# Fitting an antibody Fv to a bacterial DUF493 protein

This site on a bacterial DUF493 domain-containing protein mixes greasy and charged groups. Leucines and a methionine lie among acidic, basic and amide side chains, mostly on helices and loops, so a binder has to cover nonpolar surface without stranding the charges beside it. All structures and outcomes here are computed, not measured.

Target sequence: MYQNKRTKDFYSRFLENLKFSQSWPGPYMFKFILKGNDIQTNRLKLLFLDMNPVFSIKKSSNNRFLSLSIKVTMNSPEEVITIYKQVSKFKGVITL

Starting Fv: VH: EVQLVESGGGLVQPGGSLRLSCAASGFTVSHRTMNWVRQAPGKGLEWVGQIGRKGAKSTTHYAESVKGRFTISRDDSKNSLYLQMNSLKTEDTAVYYCARHPRFGARFFDYWGQGTTVTVSS VL: DIVMTQTPLSLSVTPGQPASISCKSSQSVVNSDGFTFLNWVLQKPGQSPQRLIYEVSIRASGVPDRFSGSGSGTDFTLKISRVEAEDVGVYYCMQVLNLYTFGQGTKLEIK

In silico complex, binder last:
Amino acid sequence: MYQNKRTKDFYSRFLENLKFSQSWPGPYMFKFILKGNDIQTNRLKLLFLDMNPVFSIKKSSNNRFLSLSIKVTMNSPEEVITIYKQVSKFKGVITL
Amino acid sequence: EVQLVESGGGLVQPGGSLRLSCAASGFTVSHRTMNWVRQAPGKGLEWVGQIGRKGAKSTTHYAESVKGRFTISRDDSKNSLYLQMNSLKTEDTAVYYCARHPRFGARFFDYWGQGTTVTVSS
Amino acid sequence: DIVMTQTPLSLSVTPGQPASISCKSSQSVVNSDGFTFLNWVLQKPGQSPQRLIYEVSIRASGVPDRFSGSGSGTDFTLKISRVEAEDVGVYYCMQVLNLYTFGQGTKLEIK
């Protein structure tokens, strides 16, 4: 309830920053930290199906966490925001 | 609220042509892979084809049964999807649905329209 | 074309009892990245088709947890743990790997 208004304000500011930071279409890198969970990793990768993503995975030294980097061409800053909104519904995923 | 409303169905003779429309509201058609699916009377579902989202690598794809006769297009200014059907056959008689993919993620149909009926009969 | 074969084609179930529907593909529906492109779709009487399950086992938004999907490669199963009156309709499996195809459908009725 209260969270929805603050979340909308955050994404609006984020959108403006994305518009300023680069031209679109353009390359973008998503970086996520998650617990070493193959199911969540595969579900996260599934978001980028049919976008010709380049995945890079790096595990922490104790194998508790992994860093998933996704390099992909995005058509617009709005698409980037949409992906972040979808990822925010995943449990245990930290966005960098 | 997401809605898909098909229209343009009707009675047509074999060899004729018909154009179906799918008006979308609550989302932007060009952001989604959009599909046509049909259902002949008393029969199961049959995928007809799809058009990929704008600016992507994907283009149009068609089931073999309709390739060369049917064309999928969209009009961004009207937020609408179209199915142009040429050289119609009696086996094209069906209810035609439009259906969309999620913007990102898995290939499934998260919303369907109500359907429009095409009857090909002499 | 990948042919999808469902069994049974018709199923009559007492309310509260489980139901199980089998779907077999003529060839693998798994891509090179290990994703399995198998979905389930429901069409209730007099209604348009609606989403049910995607990626074998992931329930679409709004789908009750009494629905579950499983399987791998070419053999897939949809289960309803306790059938309710609202579950009546025709269930279709569907592959979305290449030039999407549906199974024949399985009609679920309450007896």
């Amino acid at each position: 309830m209260y969270q929805n208004k603050r979340t909308k304000d955050f994404y609006s500011r984020f959108l403006e920053n994305l518009k300023f930071s680069q031209s679109w279409p353009g390359p973008y890198m998503f970086k996520f930290i998650l617990k070493g969970n193959d199911i969540q990793t595969n579900r996260l990768k599934l978001l980028f199906l049919d976008m010709n993503p380049v995945f890079s995975i790096k595990k922490s030294s104790n194998n508790r966490f992994l860093s998933l980097s996704i390099k992909v061409t995005m058509n617009s800053p709005e698409e980037v925001i949409t992906i972040y909104k979808q990822v925010s519904k995943f449990k245990g995923v930290i966005t960098l | 609220e997401v809605q898909l409303v098909e229209s343009g169905g009707g009675l047509v003779q074999p060899g004729g042509s018909l154009r179906l429309s799918c008006a979308a509201s609550g989302f932007t058609v060009s952001h989604r892979t959009m599909n046509w699916v049909r259902q002949a009377p008393g029969k199961g579902l049959e995928w007809v084809g799809q058009i990929g989202r704008k600016g992507a690598k994907s283009t149009t794809h068609y089931a073999e049964s309709v390739k060369g006769r049917f064309t999928i297009s969209r009009d961004d200014s009207k937020n609408s999807l179209y199915l142009q059907m040429n050289s119609l056959k009696t086996e094209d008689t069906a209810v035609y649905y439009c259906a969309r993919h999620p913007r990102f993620g898995a290939r499934f149909f998260d919303y369907w329209g109500q359907g429009t009926t095409v009857t090909v009969s002499s | 074309d990948i042919v999808m074969t469902q069994t049974p084609l018709s199923l009559s179930v007492t309310p509260g009892q489980p139901a199980s529907i089998s779907c077999k593909s003529s060839q693998s529906v798994v891509n090179s990245d290990g994703f399995t492109f198998l979905n389930w779709v429901l069409q209730k009487p007099g209604q348009s088709p609606q989403r049910l399950i995607y990626e074998v086992s992931i329930r679409a938004s709004g789908v009750p947890d009494r629905f579950s999907g499983s399987g791998s490669g070419t053999d897939f199963t949809l289960k309803i743990s306790r059938v309710e009156a609202e579950d009546v309709g025709v269930y279709y499996c569907m592959q979305v790997l290449n030039l999407y195809t549906f199974g024949q459908g399985t009609k679920l009725e309450i007896k």

Numbering is sequential along each chain. Binder residues are marked HC (heavy chain) or LC (light chain), and unmarked residues are the target's. Each trial edits the incumbent, the best design so far.

## 1. LC Phe35Leu

LC Phe35, in CDR-L1, rests against the target's helical Lys45 and Leu46. The LC Phe35Leu variant is predicted to bind more strongly and becomes the incumbent. Leucine keeps both contacts and adds Asn42. LC Asp33 gains a backbone hydrogen bond to Lys45 and contact with target Phe55, while LC Tyr54 reaches Leu46. The smaller side chain may let its neighbours settle closer.

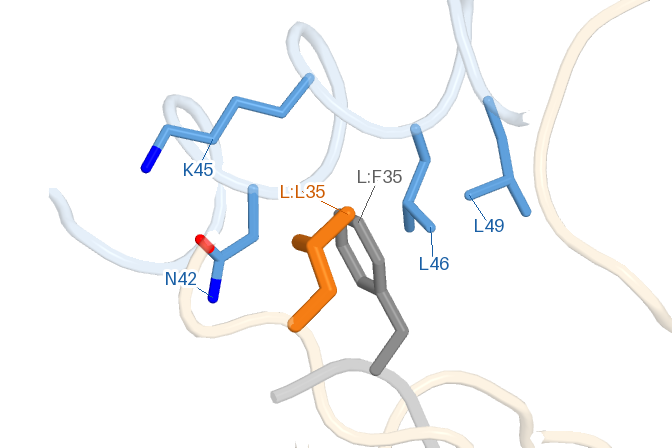
LC Phe35Leu beside Asn42, Lys45, Leu46 and Leu49, with the old side chain gray, the new one orange and target residues blue. Only one of the repeated predictions is pictured each time, with dashes for its possible hydrogen bonds; a bond that most other predictions lack is treated as absent in the text.

## 2. HC Arg107Met

HC Arg107, in CDR-H3, lies against Leu49 and forms a salt bridge with Asp50. In the modelled complex, the edit reduces affinity. Methionine finds no lasting contact, although HC Arg53 picks up Asp50. Losing the charge at HC 107 probably costs more than this rearrangement recovers.

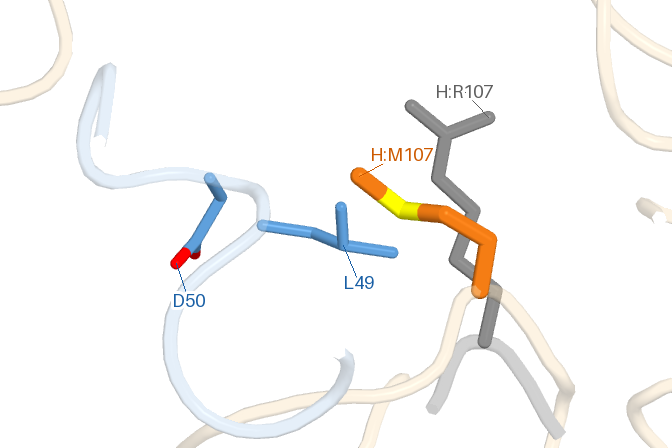
HC Arg107Met beside Leu49 and Asp50.

## 3. HC Arg53Gly

HC Arg53, in CDR-H2, pairs with the helical Glu79. The computed effect of replacing it with glycine is unfavorable. Glycine makes no stable contact, suggesting that the salt bridge contributes, though added loop flexibility could also matter.

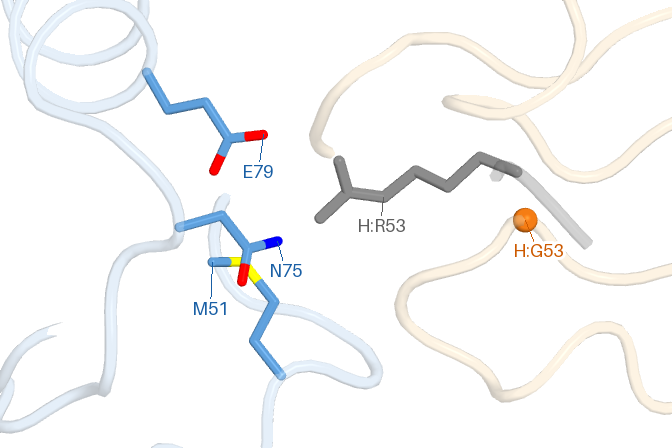
HC Arg53Gly near Met51, Asn75 and Glu79.

## 4. HC Ala106Gly + HC Phe108Gly + LC Leu35His

HC Ala106 touches Leu46, HC Phe108 has no regular target partner, and LC Leu35 covers Asn42, Lys45 and Leu46. Judged against the incumbent, the variant's predicted hold is far looser. It cannot be placed reliably, so its contacts are unknown. Two glycines may slacken CDR-H3, and histidine may suit the helix poorly, but these effects cannot be separated.

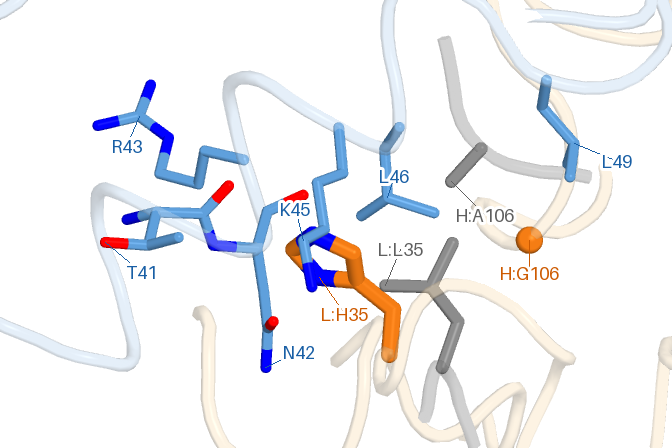
LC Leu35His and HC Ala106Gly, superposed on the incumbent's pose near Asn42, Lys45 and Leu46.

## 5. LC Phe37Trp

LC Phe37, in CDR-L1, leans on Leu49. Tryptophan here is expected to weaken binding greatly. No dependable pose emerges, so contacts cannot explain the loss. The larger ring may simply not fit.

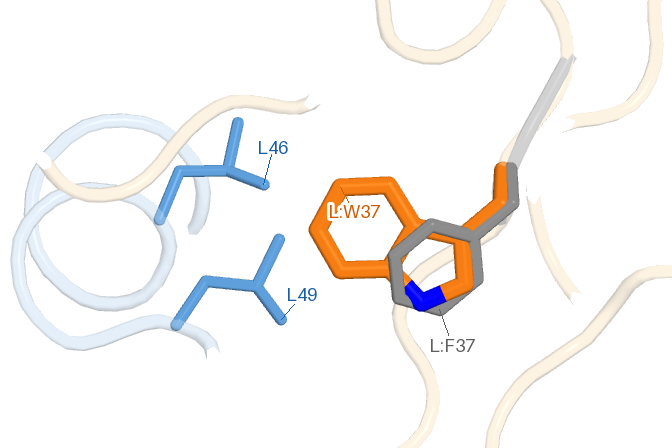
LC Phe37Trp, superposed on the incumbent's pose beside Leu46 and Leu49.

## 6. HC Phe104Tyr + LC Leu35Thr + LC Phe37Ile

HC Phe104, in CDR-H3, sits among Leu47, Met51, Glu79, Thr82 and Ile83. LC Leu35 meets Asn42, Lys45 and Leu46, and LC Phe37 meets Leu49. The variant is predicted to bind much less strongly, and its placement is uncertain. Adding hydroxyls and removing a ring could disturb nonpolar packing in several places at once.

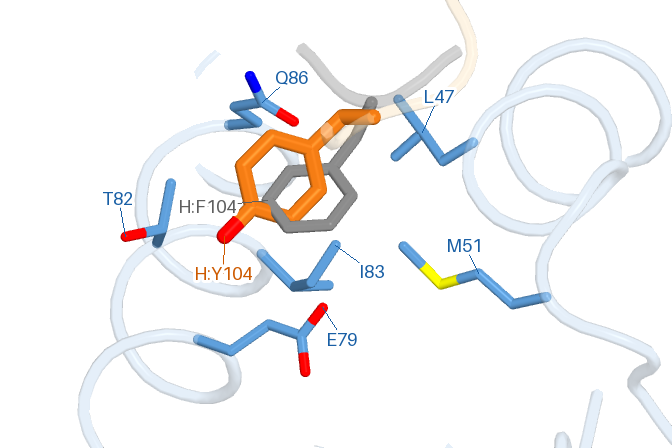
HC Phe104Tyr among Leu47, Met51, Glu79, Thr82 and Ile83.

## 7. HC Gly52Lys + HC Gly55Thr + HC Lys57Asp

None of the three original CDR-H2 residues consistently touches the target. Together, the edits enhance predicted affinity and are carried forward. In a shifted pose, HC Lys52 forms a salt bridge with Asp50, HC Thr55 meets the strand residue Thr73, and HC Asp57 grazes Asn52. HC His31 gains Asn75 and HC Arg53 gains Met51, while HC Ala106 and LC Asp33 lose contacts. Broader engagement by CDR-H2 plausibly explains the gain, though no single edit can be credited.

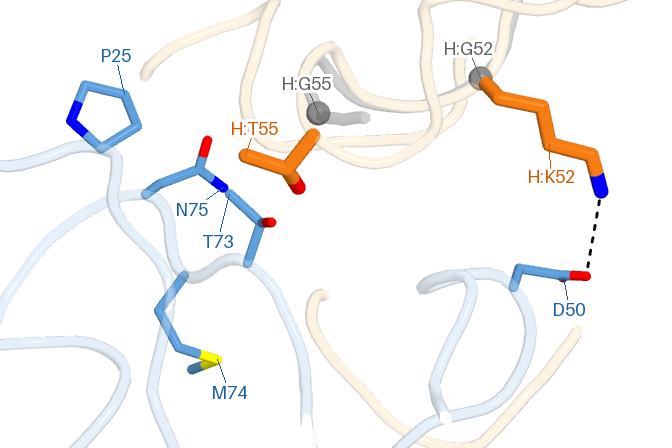
HC Gly55Thr and HC Gly52Lys near Asp50, Thr73 and Asn75, with the earlier binder superposed on the variant's pose.

## 8. HC Gly105Glu

HC Gly105, in CDR-H3, skims Leu46, Leu47 and Leu49. The computed effect of glutamate is strongly unfavorable. It makes only glancing contact with Leu46 and Gln86. A carboxylate beside these leucines probably gives up water without gaining a positive partner.

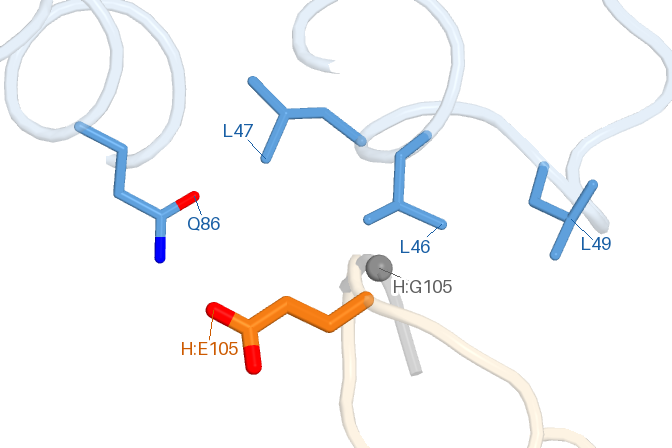
HC Gly105Glu beside Leu46, Leu47, Leu49 and Gln86.

## 9. HC His31Phe + HC Phe104Ile + HC Gly105Trp

HC His31, in CDR-H1, touches Asn75. HC Phe104 contacts Met51, Glu79, Thr82 and Ile83, and HC Gly105 skims the leucines. The variant's modelled hold is far looser than the incumbent's. HC Phe31 keeps Asn75, HC Ile104 loses Thr82, and HC Trp105 lies against Leu47 and Gln86. Tryptophan's bulk may hinder the loop's approach, but it is not tested alone.

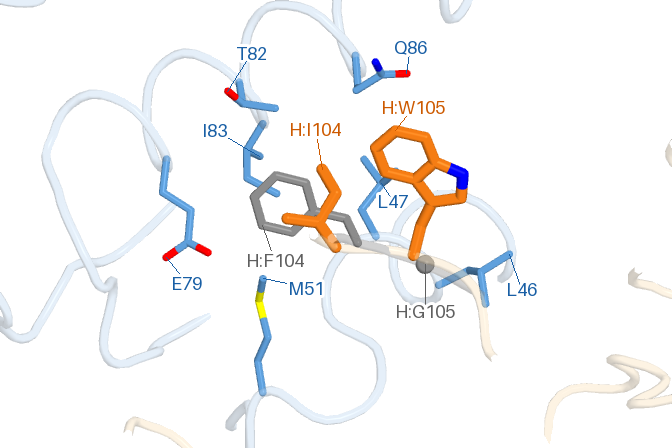
HC Phe104Ile and HC Gly105Trp near Leu47, Met51, Thr82, Ile83 and Gln86.

## 10. HC Arg53His + HC Thr55Phe + HC Phe104Leu

HC Arg53 engages Met51 and Glu79, HC Thr55 touches Thr73, and HC Phe104 spans Met51, Glu79, Thr82 and Ile83. These edits are expected to weaken binding sharply. HC His53 loses both partners, HC Phe55 meets Asn75 instead, and HC Leu104 retains only Thr82 and Ile83. The missing Glu79 salt bridge probably contributes, as in trial 3.

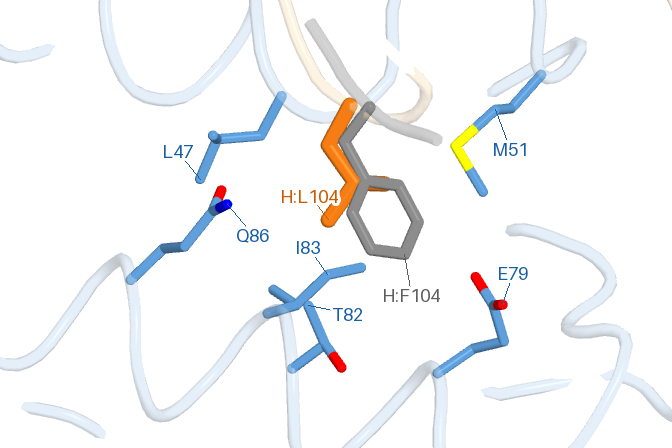
HC Phe104Leu near Met51, Glu79, Thr82 and Ile83.

## 11. HC His31Asp + HC Gly105Ser + LC Asn98Glu

HC His31 rests on Asn75, HC Gly105 brushes the leucines, and LC Asn98, in CDR-L3, has no lasting target contact. The variant is predicted to bind far less strongly. HC Asp31 hydrogen-bonds to Asn75 but sits near Glu79, HC Ser105 grazes Leu46 and Leu47, and LC Glu98 stays unengaged. Repulsion from Glu79 is a plausible, unproven cause.

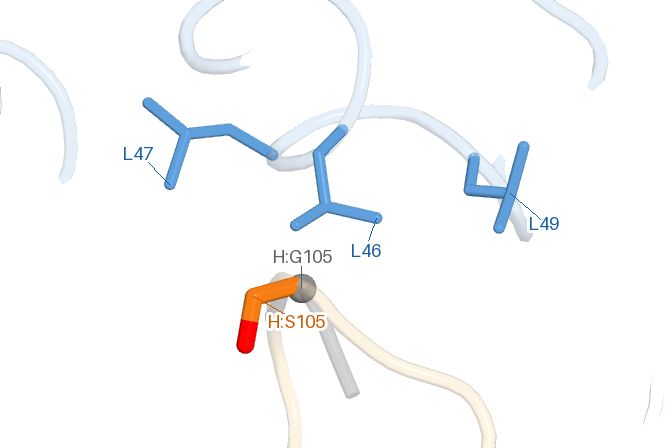
HC Gly105Ser beside Leu46, Leu47 and Leu49.

## 12. HC Asp57Thr

HC Asp57 only just reaches Asn52. In the modelled complex, threonine here reduces affinity. It has no stable partner, and the pose shifts: heavy-chain contacts gained in trial 7 with Asn75, Met51 and Thr73 disappear, while those of HC Ala106 and LC Asp33 return. Aspartate may therefore help indirectly, by favoring the incumbent's orientation.

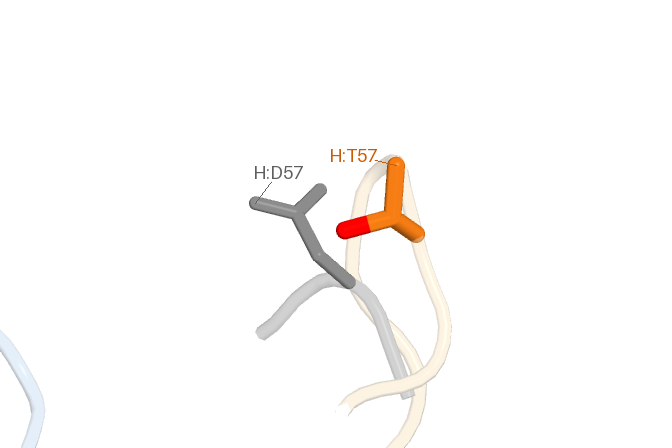
HC Asp57Thr, with the earlier binder superposed on the variant's pose and no target residue near enough to draw.

## 13. HC Lys52Arg + HC Arg53Asn + HC Arg107Lys

HC Lys52 and HC Arg107 both pair with Asp50, the latter also touching Leu49, while HC Arg53 engages Met51 and Glu79. The predicted effect is very unfavorable. HC Arg52 keeps its salt bridge and hydrogen-bonds to Asn52, HC Asn53 bonds to the Asp50 backbone, and HC Lys107 merely brushes Leu49. The new bonds apparently cannot replace the lost ion pairs, even with HC Arg103 now pairing with Glu79.

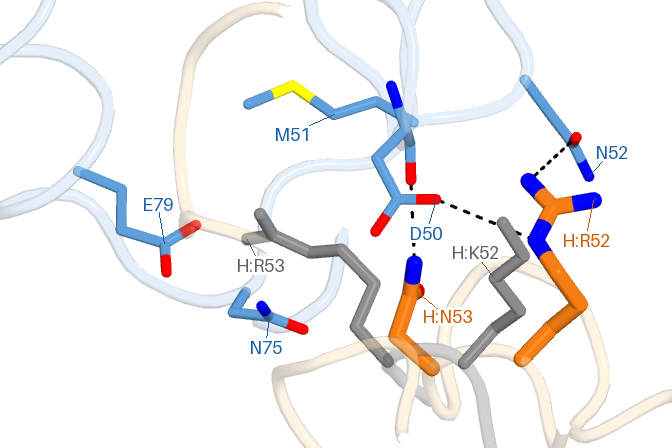
HC Arg53Asn and HC Lys52Arg near Asp50, Met51, Asn52 and Glu79.

## 14. HC Phe104Arg + HC Gly105Ser + HC Arg107Val

HC Phe104 contacts Met51, Glu79, Thr82 and Ile83, HC Gly105 skims the leucines, and HC Arg107 holds Leu49 and Asp50. Judged against the incumbent, the variant's predicted hold is firmer, and all three edits are kept.

The pose shifts. HC Arg104 lies along Leu46 and Leu47, despite the like charge of nearby Arg43. HC Ser105 contacts Leu46 and Leu49 and makes a backbone-to-backbone hydrogen bond with Leu46. HC Val107 has no steady partner and LC Phe37 leaves Leu49, but HC Thr33 and HC His101 reach Asp50, and HC Arg103 pairs with Glu79. The gain probably reflects a reseating of the whole loop, which may explain why HC Arg107 is dispensable here but not in trial 2.

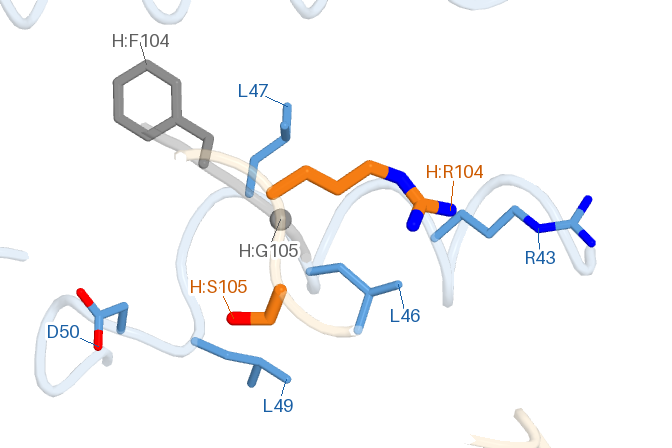
HC Phe104Arg and HC Gly105Ser near Arg43, Leu46, Leu47 and Leu49, with the earlier binder superposed on the variant's pose.

## 15. HC Arg104Phe + HC Val107Arg + LC Leu35Phe

HC Arg104 covers Leu46 and Leu47, HC Val107 is unengaged, and LC Leu35 meets Asn42, Arg43 and Leu46. Restoring the starting residues is expected to weaken binding. HC Phe104 and HC Arg107 recover their former partners, but LC Phe35 misses Arg43, HC Thr33 and HC His101 release Asp50, and HC Arg103 leaves Thr82. These losses seem to outweigh the recovered contacts.

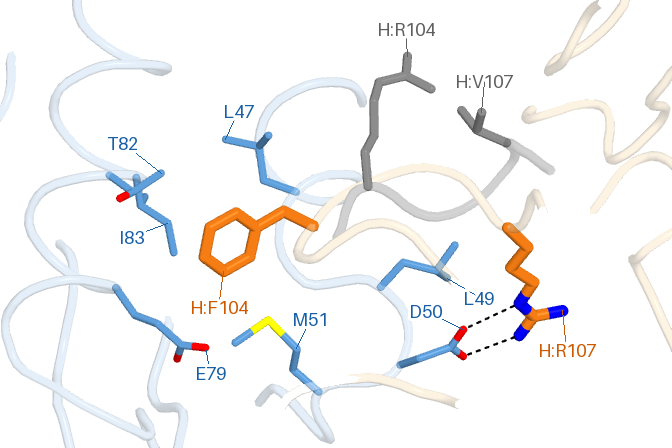
HC Arg104Phe and HC Val107Arg near Leu49, Asp50, Met51 and Glu79, with the earlier binder superposed on the variant's pose.

## 16. HC Arg103Glu + HC Arg104Phe + HC Ser105Gly

HC Arg103 pairs with Glu79 and lies against Thr82 and Gln86, while HC Arg104 and HC Ser105 cover the leucines. The variant is predicted to bind much less strongly. In a shifted pose, HC Phe104 regains its old site and HC Gly105 bonds to the Leu47 backbone, but HC Glu103 sits close to Glu79. Charge repulsion is the likeliest cause, since earlier incumbents carry the other two residues.

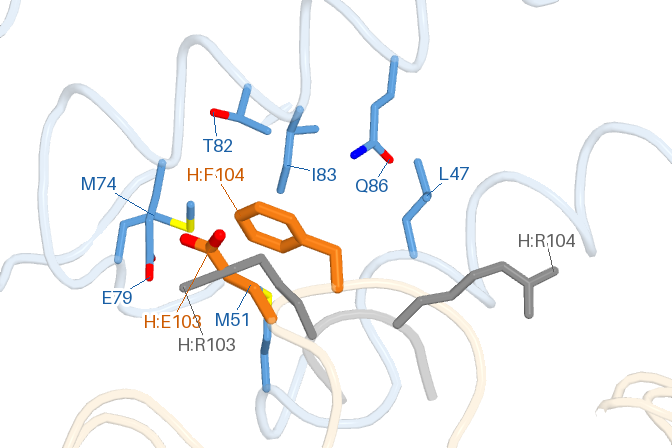
HC Arg104Phe and HC Arg103Glu near Met51, Glu79, Thr82 and Gln86, with the earlier binder superposed on the variant's pose.

## 17. HC Arg53Gly + HC Arg103Tyr + HC Ser105Asp

Both arginines form salt bridges with Glu79, and HC Ser105 sits against Leu46 and Leu49. The combination greatly reduces predicted affinity. No trustworthy pose is available to explain why, but removing both partners of Glu79 and placing an acid beside the leucines could each contribute.

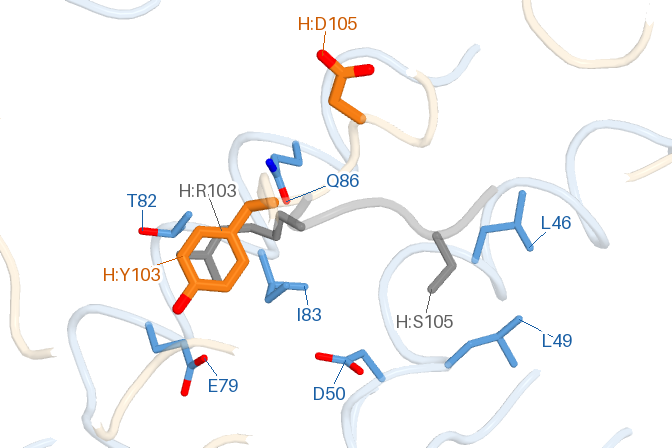
HC Arg103Tyr and HC Ser105Asp, superposed on the incumbent's pose near Leu46, Leu49, Glu79 and Thr82.

## The best design and what the target wants

The trial 14 variant ranks best overall, with predicted binding far better than the start's. It carries LC Phe35Leu + HC Gly52Lys + HC Gly55Thr + HC Lys57Asp + HC Phe104Arg + HC Gly105Ser + HC Arg107Val.

Final Fv: VH: EVQLVESGGGLVQPGGSLRLSCAASGFTVSHRTMNWVRQAPGKGLEWVGQIKRKTADSTTHYAESVKGRFTISRDDSKNSLYLQMNSLKTEDTAVYYCARHPRRSAVFFDYWGQGTTVTVSS VL: DIVMTQTPLSLSVTPGQPASISCKSSQSVVNSDGLTFLNWVLQKPGQSPQRLIYEVSIRASGVPDRFSGSGSGTDFTLKISRVEAEDVGVYYCMQVLNLYTFGQGTKLEIK

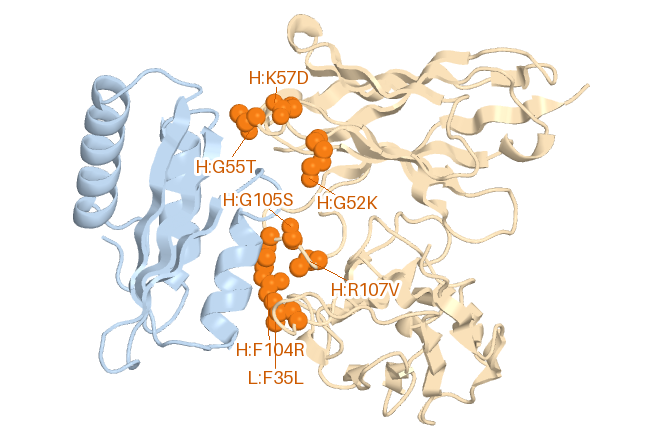
The final complex, with the target pale blue, the binder pale orange and side chains that differ from the start as orange spheres.

The predictions favor positive partners for the target's acids: arginines at HC 53 and HC 103 for Glu79, and lysine at HC 52 for Asp50, supported by HC Thr33 and HC His101. HC His31 and HC Thr55 cover the Thr73 and Asn75 edge, and HC Asp57 appears to support the pose.

Over the leucines, they favor a small, uncharged residue at HC 105, with HC Arg104, HC Ser105 and HC Val107 best treated as a set. On the light chain, they favor LC Leu35 and LC Phe37 against Leu46, flanked by LC Asp33 and LC Glu55, which pair with Lys45 and Arg43 respectively.

Single edits argue against glutamate at HC 105, tryptophan at LC 37 and stripping the side chain from HC 53. Combined edits, less conclusively, warn against bulk at HC 105 and against acids near Glu79 at HC 31 or HC 103.